# Side chains at a nanobody's interface with an Arm DNA-binding domain

The target is an Arm DNA-binding domain-containing protein from Acinetobacter, possibly just one domain of it: MAKQSNKLTAKTVKNLEFDENKSNKYSDGGGLYLFTHKNGSKYWRMDYRRPITQKRNTLALGTYPQITLEQARIKRDEVKKM

The starting binder was this nanobody of 125 residues: EVQLVESGGGLVQPGGSLRLSCAASGFTYRRYIIAWFRQAPGKEREGVSGIFVSVQVTYYADSVKGRFTISSDNAKNTVYLQMNSLRPEDTAVYYCARTAKRGRMGLDESYFAYWGKGTLVTVSS

Co-folded model of the target and the binder:
Amino acid sequence: MAKQSNKLTAKTVKNLEFDENKSNKYSDGGGLYLFTHKNGSKYWRMDYRRPITQKRNTLALGTYPQITLEQARIKRDEVKKM
Amino acid sequence: EVQLVESGGGLVQPGGSLRLSCAASGFTYRRYIIAWFRQAPGKEREGVSGIFVSVQVTYYADSVKGRFTISSDNAKNTVYLQMNSLRPEDTAVYYCARTAKRGRMGLDESYFAYWGKGTLVTVSS
Repeated sequence: MAKQSNKLTAKTVKNLEFDENKSNKYSDGGGLYLFTHKNGSKYWRMDYRRPITQKRNTLALGTYPQITLEQARIKRDEVKKM
Repeated sequence: EVQLVESGGGLVQPGGSLRLSCAASGFTYRRYIIAWFRQAPGKEREGVSGIFVSVQVTYYADSVKGRFTISSDNAKNTVYLQMNSLRPEDTAVYYCARTAKRGRMGLDESYFAYWGKGTLVTVSS
């Protein structure tokens, strides 16, 4: 099963905004997504599963635009090397 | 060799804030996770927050999300825990810990090989 990464573009990320009718999670692939918050902020996140409890938790990679799409991808790749 | 020294604990009223520091020394590898754990009287030690220091990726236990912020100053080899909106149930000895040579994401105590001696935080009126 092929999984695509690097799905977002800088233009898309700039223009994405909160929409109360959507999940507000926009995947770039490899577990990385942009989350558009109702407060107007955009956060880079990944989910991970705790190995024993199987509960999910969220990794915070930073806030757009302080953390760019390219910087978020670097962080994703470093996390996945673990 | 590897040393982790916590500081910044103390007595604070509910609703107050404290910042804990974890001064780390004896290692230069940046693939480690440094995390805060806490142990309240009569309870098991539980994970609070962690940071993958090389890329400053952070995560939190559900009980502290939105109130606590973990950060690092890699030039100073120091990790901080900013604790806001403190509650009596946050009263505990807080420990700084670092993973073994290769880290894992998570707050499972078994992932962490090096531990500080702890700093006491008391939240009481």

Both chains are numbered sequentially, with no antibody numbering scheme. All structures and effects on binding described here came from computer prediction, with no laboratory measurement behind them.

## The site

The starting nanobody covered a helix and neighbouring strands of the target. From CDR2, the binder's F52 and V55 lay against the helix, meeting the target's K75, E78, V79 and M82 between them. Binder V57 reached both the helix and strand residues L59 and L61, while the backbones of binder T58 and Y60 hydrogen bonded to the target's A60 and N57. I33 in CDR1 touched target M82, as did M105 in CDR3.

Each variant made a single substitution in the incumbent, the best design up to that point, and was judged against it.

## CDR2 and CDR3 across the site

V55A, in the binder's CDR2, was predicted to be strongly deleterious. Alanine kept the backbone hydrogen bond to target K75 and the contact with E78, but neither it nor binder V57 still packed against K75. Lysine and glutamate have nonpolar stems beneath their charged tips, and a lone methyl group probably covered too little of them.

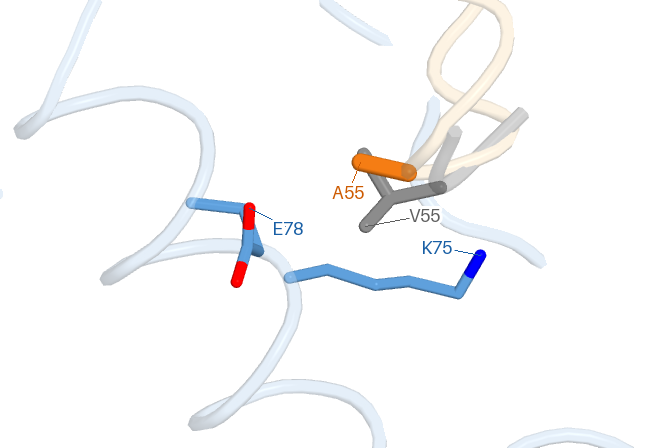
V55A beside target K75 and E78, with the old side chain gray, the new one orange and the target's residues blue. These views use one predicted model apiece and draw its polar contacts as dashes; the text counts only contacts that most of the models share.

In CDR3, D108E was predicted to be beneficial and became the incumbent. The aspartate had made no lasting contact, whereas glutamate, longer by one carbon, rested against T53 in a loop of the target. With the charge unchanged, reach was the likely advantage. Binder V55 stopped packing against target K75 here too, so that contact alone seems not to explain the V55A result.

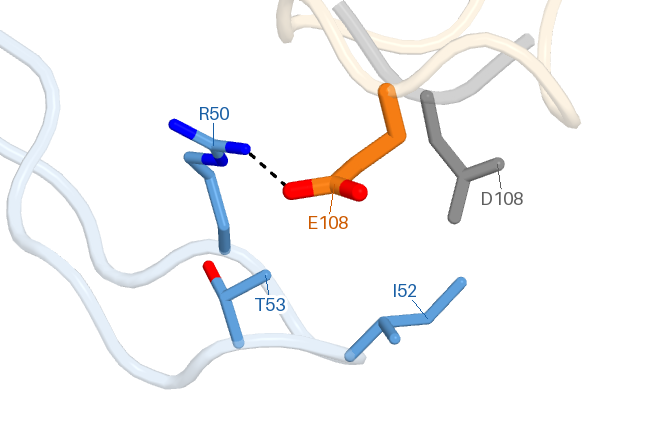
D108E with target R50, I52 and T53.

Back in CDR2, the prediction for F52I was neutral, and the incumbent kept its phenylalanine. The ring had spanned the target's E78, V79 and M82, while the smaller isoleucine met only M82. The ring's extra coverage apparently added little.

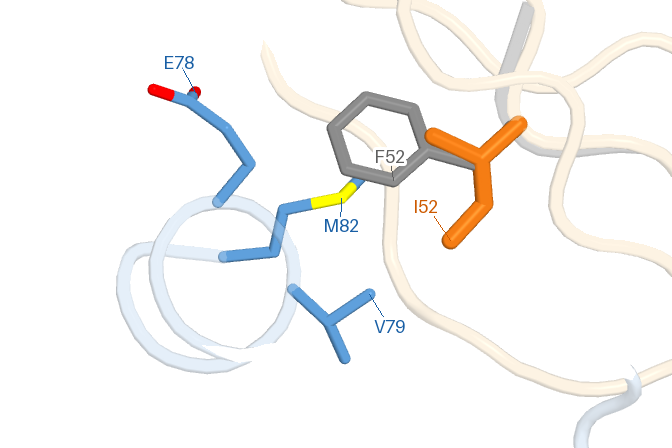
F52I with target E78, V79 and M82.

## CDR3 along the target's strands and loop

G106S came out as strongly deleterious in the prediction. The CDR3 glycine had only grazed target Y48, and with serine the complex could not be modelled reliably, leaving no new contacts to interpret. Glycine can adopt backbone angles and fit spaces that other residues cannot, and CDR3 may have depended on either ability.

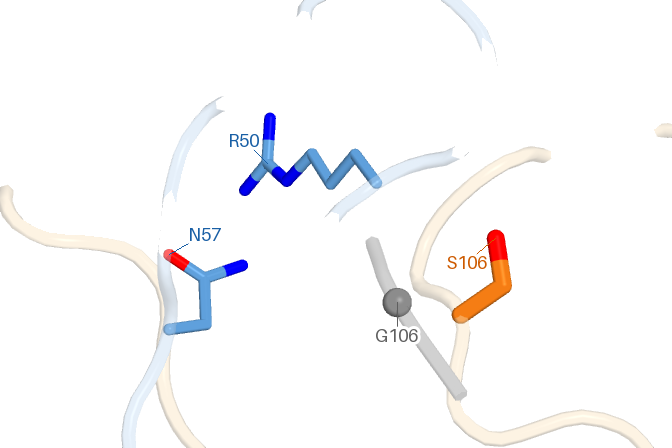
G106S near target R50 and N57.

At another CDR3 glycine, G103L was predicted to be neutral. Leucine turned a glancing touch on target M82 into proper packing, and a salt bridge appeared between the binder's framework residue D62 and target K55. Leucine and methionine are natural nonpolar partners, but the added contacts brought no net gain, and the substitution was left behind.

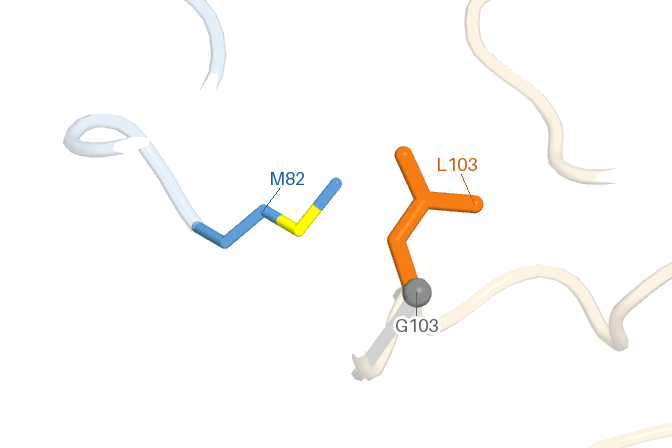
G103L next to target M82.

The prediction for Y111L, further along CDR3, was beneficial. Tyrosine had leaned on the target's I52, and leucine met both I52 and P51. Its neighbours also engaged: binder R104 settled against target P51, binder L107 against R50, and binder E108 hydrogen bonded to the backbone of target I52. A compact nonpolar side chain may have let all of CDR3 sit closer. The incumbent now carried D108E and Y111L.

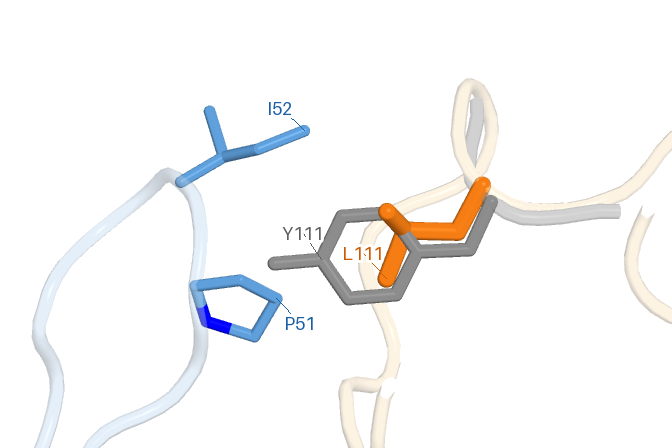
Y111L with target P51 and I52.

Restoring aspartate with E108D was predicted to be strongly deleterious. In this incumbent, the binder's glutamate lay against target R50, I52 and T53, hydrogen bonding to the backbone of I52 and T53 and to the threonine side chain. Aspartate held none of this steadily, and binder R104 and L111 lost target P51 while L107 lost R50. The shorter side chain probably could not bring its carboxylate to the loop.

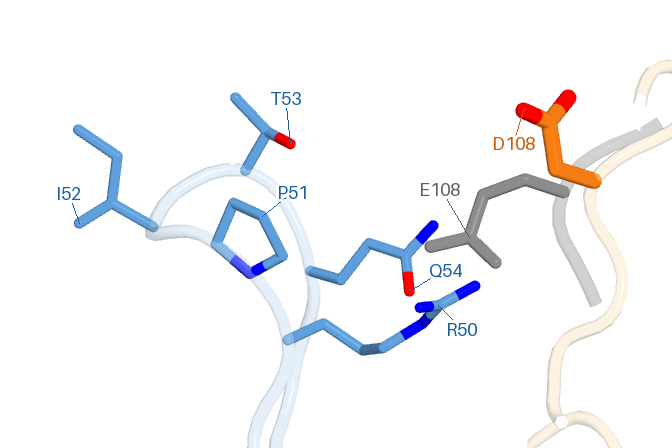
E108D beside the target's stretch from R50 to Q54.

Next door, the model judged L107N to be strongly deleterious. The binder's leucine had packed against target R50, but asparagine only brushed R50 and N57. Losses extended to the helix, where binder I33 and M105 let go of M82 and binder F52 let go of E78. A polar amide is a poor match for arginine's hydrocarbon stem, and weakening that contact may have shifted the whole nanobody.

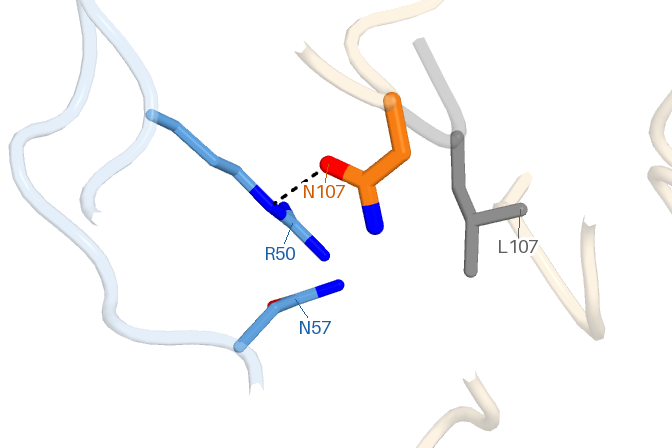
L107N with target R50 and N57.

L111D was predicted to be deleterious. Where the binder's leucine had covered target P51 and I52, aspartate found no stable partner, as might be expected of a charge facing nonpolar side chains. Binder R104, M105 and L107 also came away from target P51, V79 and R50, respectively. A new salt bridge between binder E108 and target R50 was not enough to compensate.

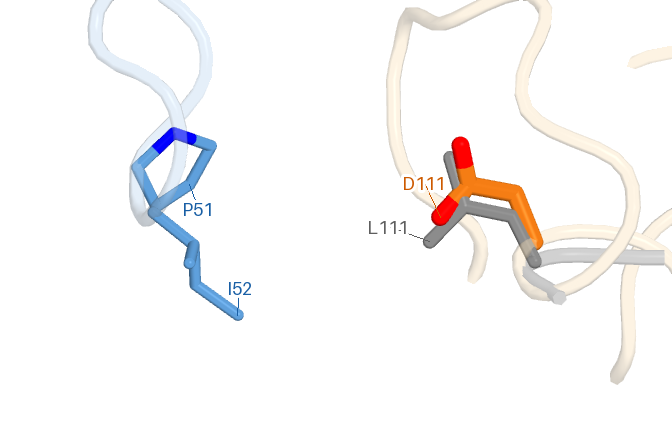
L111D with target P51 and I52.

For E108L, the predicted effect was strongly deleterious. Leucine still touched the target's I52 and T53, but its side chain cannot form glutamate's hydrogen bonds. As with E108D, binder R104 and L111 lost target P51, and L107 lost R50. Together, these variants suggested that position 108 needed both length and a hydrogen bond acceptor, and that it helped hold its neighbours in place.

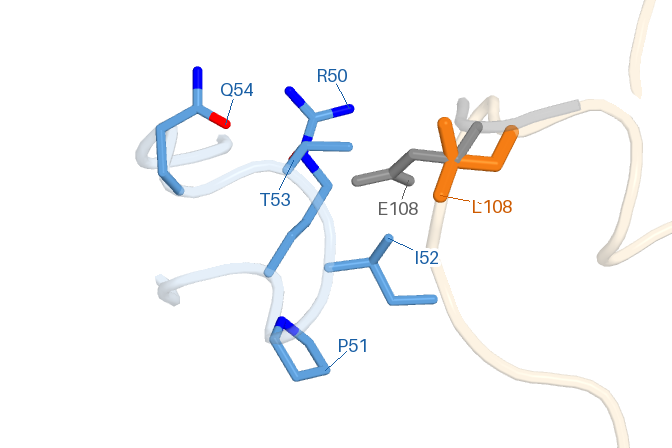
E108L alongside target R50, P51, I52, T53 and Q54.

G106Q, too, was predicted to be strongly deleterious. The binder's glycine now lightly touched target R50 and P51. Glutamine packed against R50, and the backbone of binder M105 gained a hydrogen bond to target N57. However, binder L107 lost R50, and E108 lost both its packing and its backbone-directed hydrogen bond at target I52. The new side chain seems to have displaced more valuable interactions.

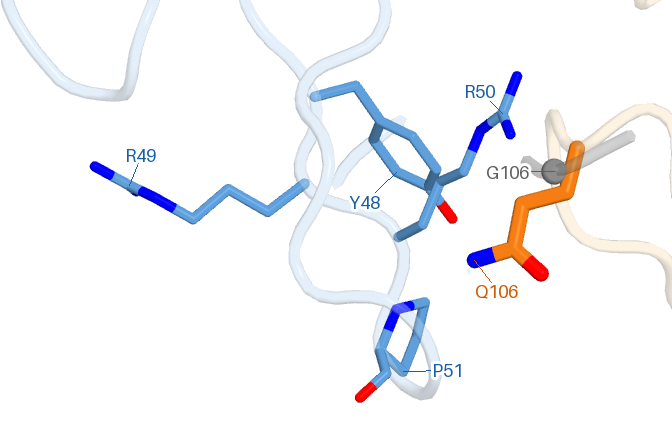
G106Q with target Y48, R49, R50 and P51.

Lysine at the same position, G106K, gave another strongly deleterious prediction. No trustworthy arrangement of the complex emerged to compare with glycine's light touch on target R50 and P51. Repulsion from R50 was conceivable, but uncharged serine and glutamine had also fared badly. The simpler inference was that this point in CDR3 had little tolerance for a side chain.

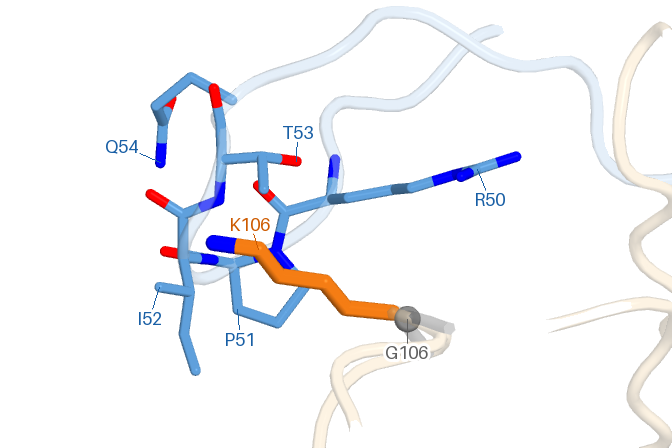
The G106K variant laid onto the earlier design's pose, with target R50 through Q54.

S110L was predicted to be neutral and was not kept. The binder's serine had scarcely reached target I52, and leucine packed against it. Binder E108 and L111 already contacted that isoleucine, so further cover may have had little to offer.

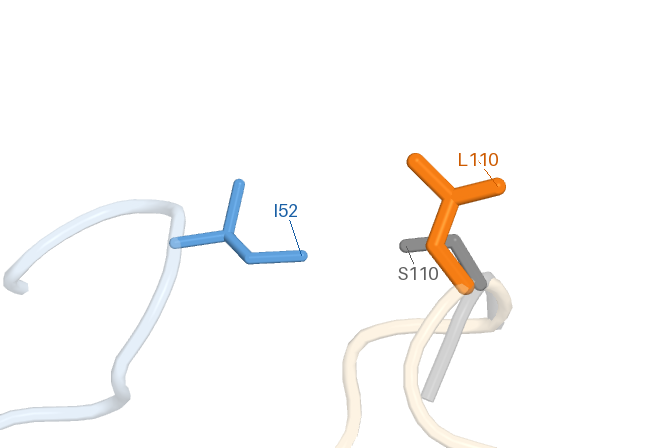
S110L next to target I52.

Swapping leucine for its isomer in L107I also had a neutral predicted effect, and the incumbent stood. Both binder side chains lay against target R50. Set beside L107N, this suggested that nonpolar character mattered more here than the position of the branch.

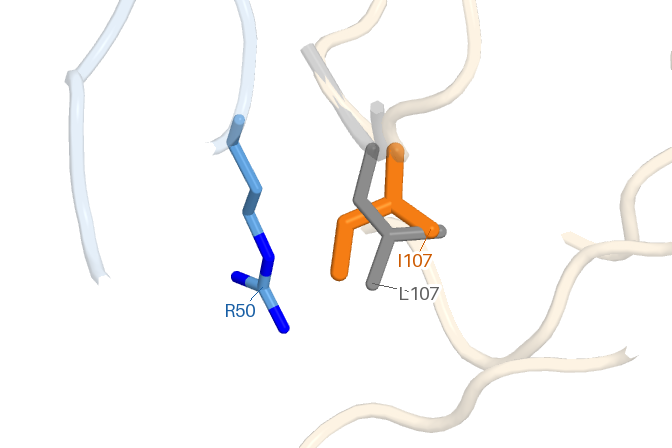
L107I with target R50.

## CDR2 against the helix

F52I, tried again now that Y111L was present, was predicted to be beneficial and joined the incumbent. As before, the binder's isoleucine kept target M82 and gave up the ring's contacts with E78 and V79. Binder M105 also lost M82. These losses do not explain an improvement. Perhaps the smaller residue suited the way CDR3 now sat, since Y111L was the only sequence difference from the earlier attempt.

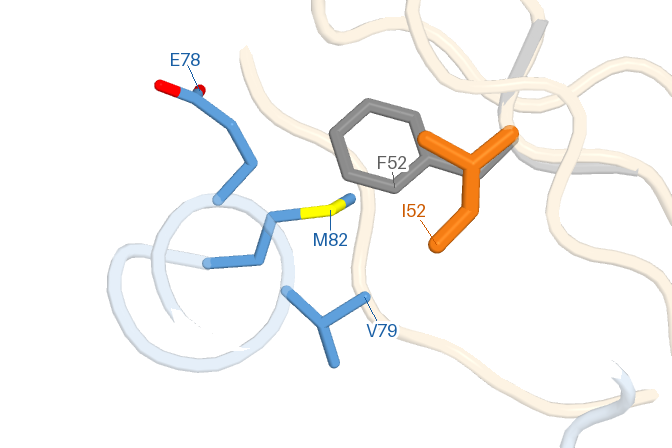
F52I in the design carrying Y111L, with target E78, V79 and M82.

The model found V55I to be neutral, so valine stayed. Isoleucine reproduced the binder's backbone hydrogen bond to target K75 and its packing against E78. Given the result with alanine, a branched nonpolar side chain seemed useful here, and valine was apparently large enough.

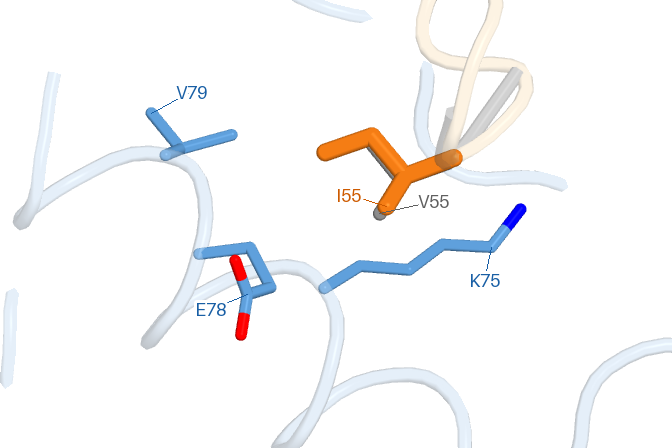
V55I with target K75, E78 and V79.

One residue earlier, S54R was predicted to be neutral and was not carried forward. The binder's serine had no persistent partner, while arginine formed a salt bridge with target E78. Exposed ion pairs often yield little, because both charges give up water and a flexible side chain must be held still, and that may have been the case here.

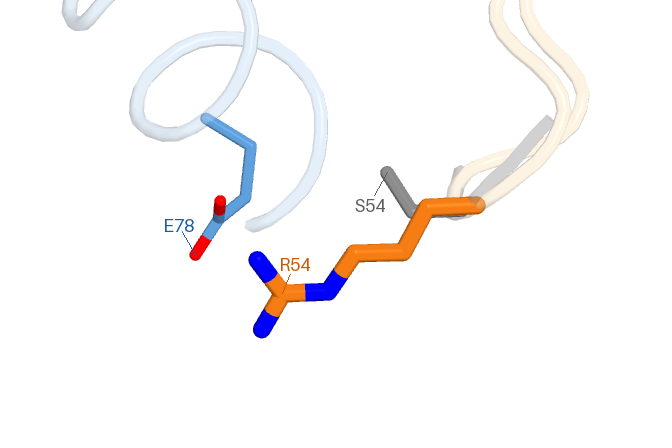
S54R with target E78.

With V57W, the prediction was strongly deleterious. The binder's valine had nestled among target L59, L61, K75 and V79, where strand meets helix. With tryptophan, the model could not place the nanobody with confidence. The large indole ring was probably too bulky for a space that valine already filled.

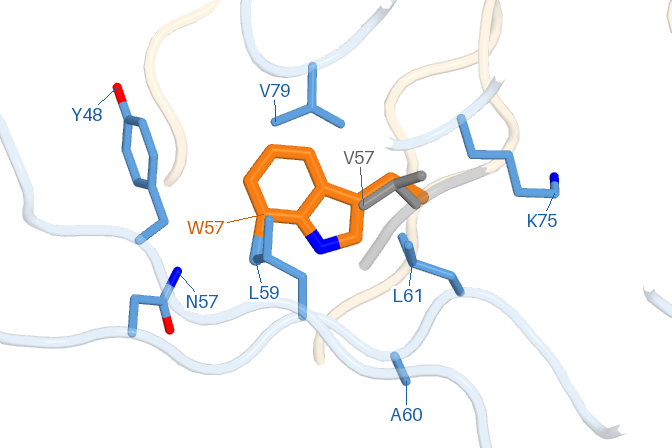
V57W among target Y48, N57, L59, A60, L61, K75 and V79.

## The whole interface

The best design overall carried D108E, Y111L and F52I: EVQLVESGGGLVQPGGSLRLSCAASGFTYRRYIIAWFRQAPGKEREGVSGIIVSVQVTYYADSVKGRFTISSDNAKNTVYLQMNSLRPEDTAVYYCARTAKRGRMGLEESLFAYWGKGTLVTVSS

It was predicted to be far better than the starting nanobody, and its interface was modelled with confidence. CDR2 still lay across the target's helix and strand, while CDR3 engaged R50 and the adjoining loop. Binder Y59 and M105 packed against target Y48, and binder D62 paired with target K55. One possible weakness, left untested, was the binder's R31 lying near the like charge of target K81.

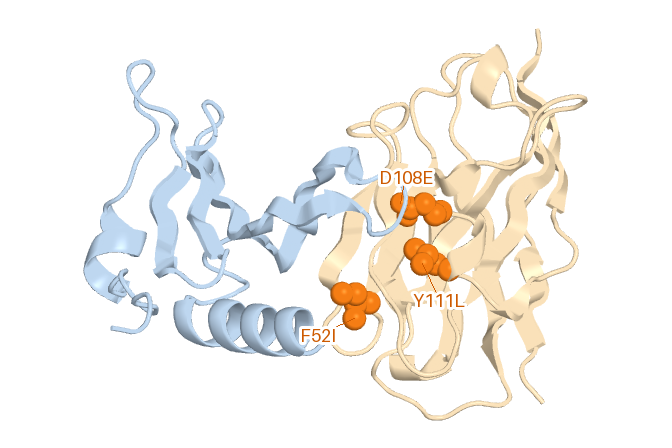
The final complex, with the target pale blue, the binder pale orange and the side chains that differ from the start as orange spheres.

## What this target wants from a binder

At the target's R50 to T53, the predictions favored a well-placed hydrogen bond acceptor surrounded by nonpolar packing. That meant glutamate at binder position 108, leucine at 111 against P51 and I52, and leucine or isoleucine at 107 against R50. Glycine at 106 was preferred to every replacement tried.

Along the helix and strand, they favored modest, branched side chains: valine at binder position 57, valine or isoleucine at 55 and, once L111 was in place, isoleucine at 52. The backbone hydrogen bonds from binder T58 and Y60 to the target's strand were present in both the starting and final models, though their importance was not tested.

The predictions argued against shortening E108 or removing its carboxylate, putting asparagine at 107 or aspartate at 111, trimming 55 to alanine, and crowding 57 with tryptophan. Extra contacts from binder positions 54, 103 and 110 brought no predicted gain. The substitutions favored most clearly changed a side chain's length or shape while leaving its charge alone.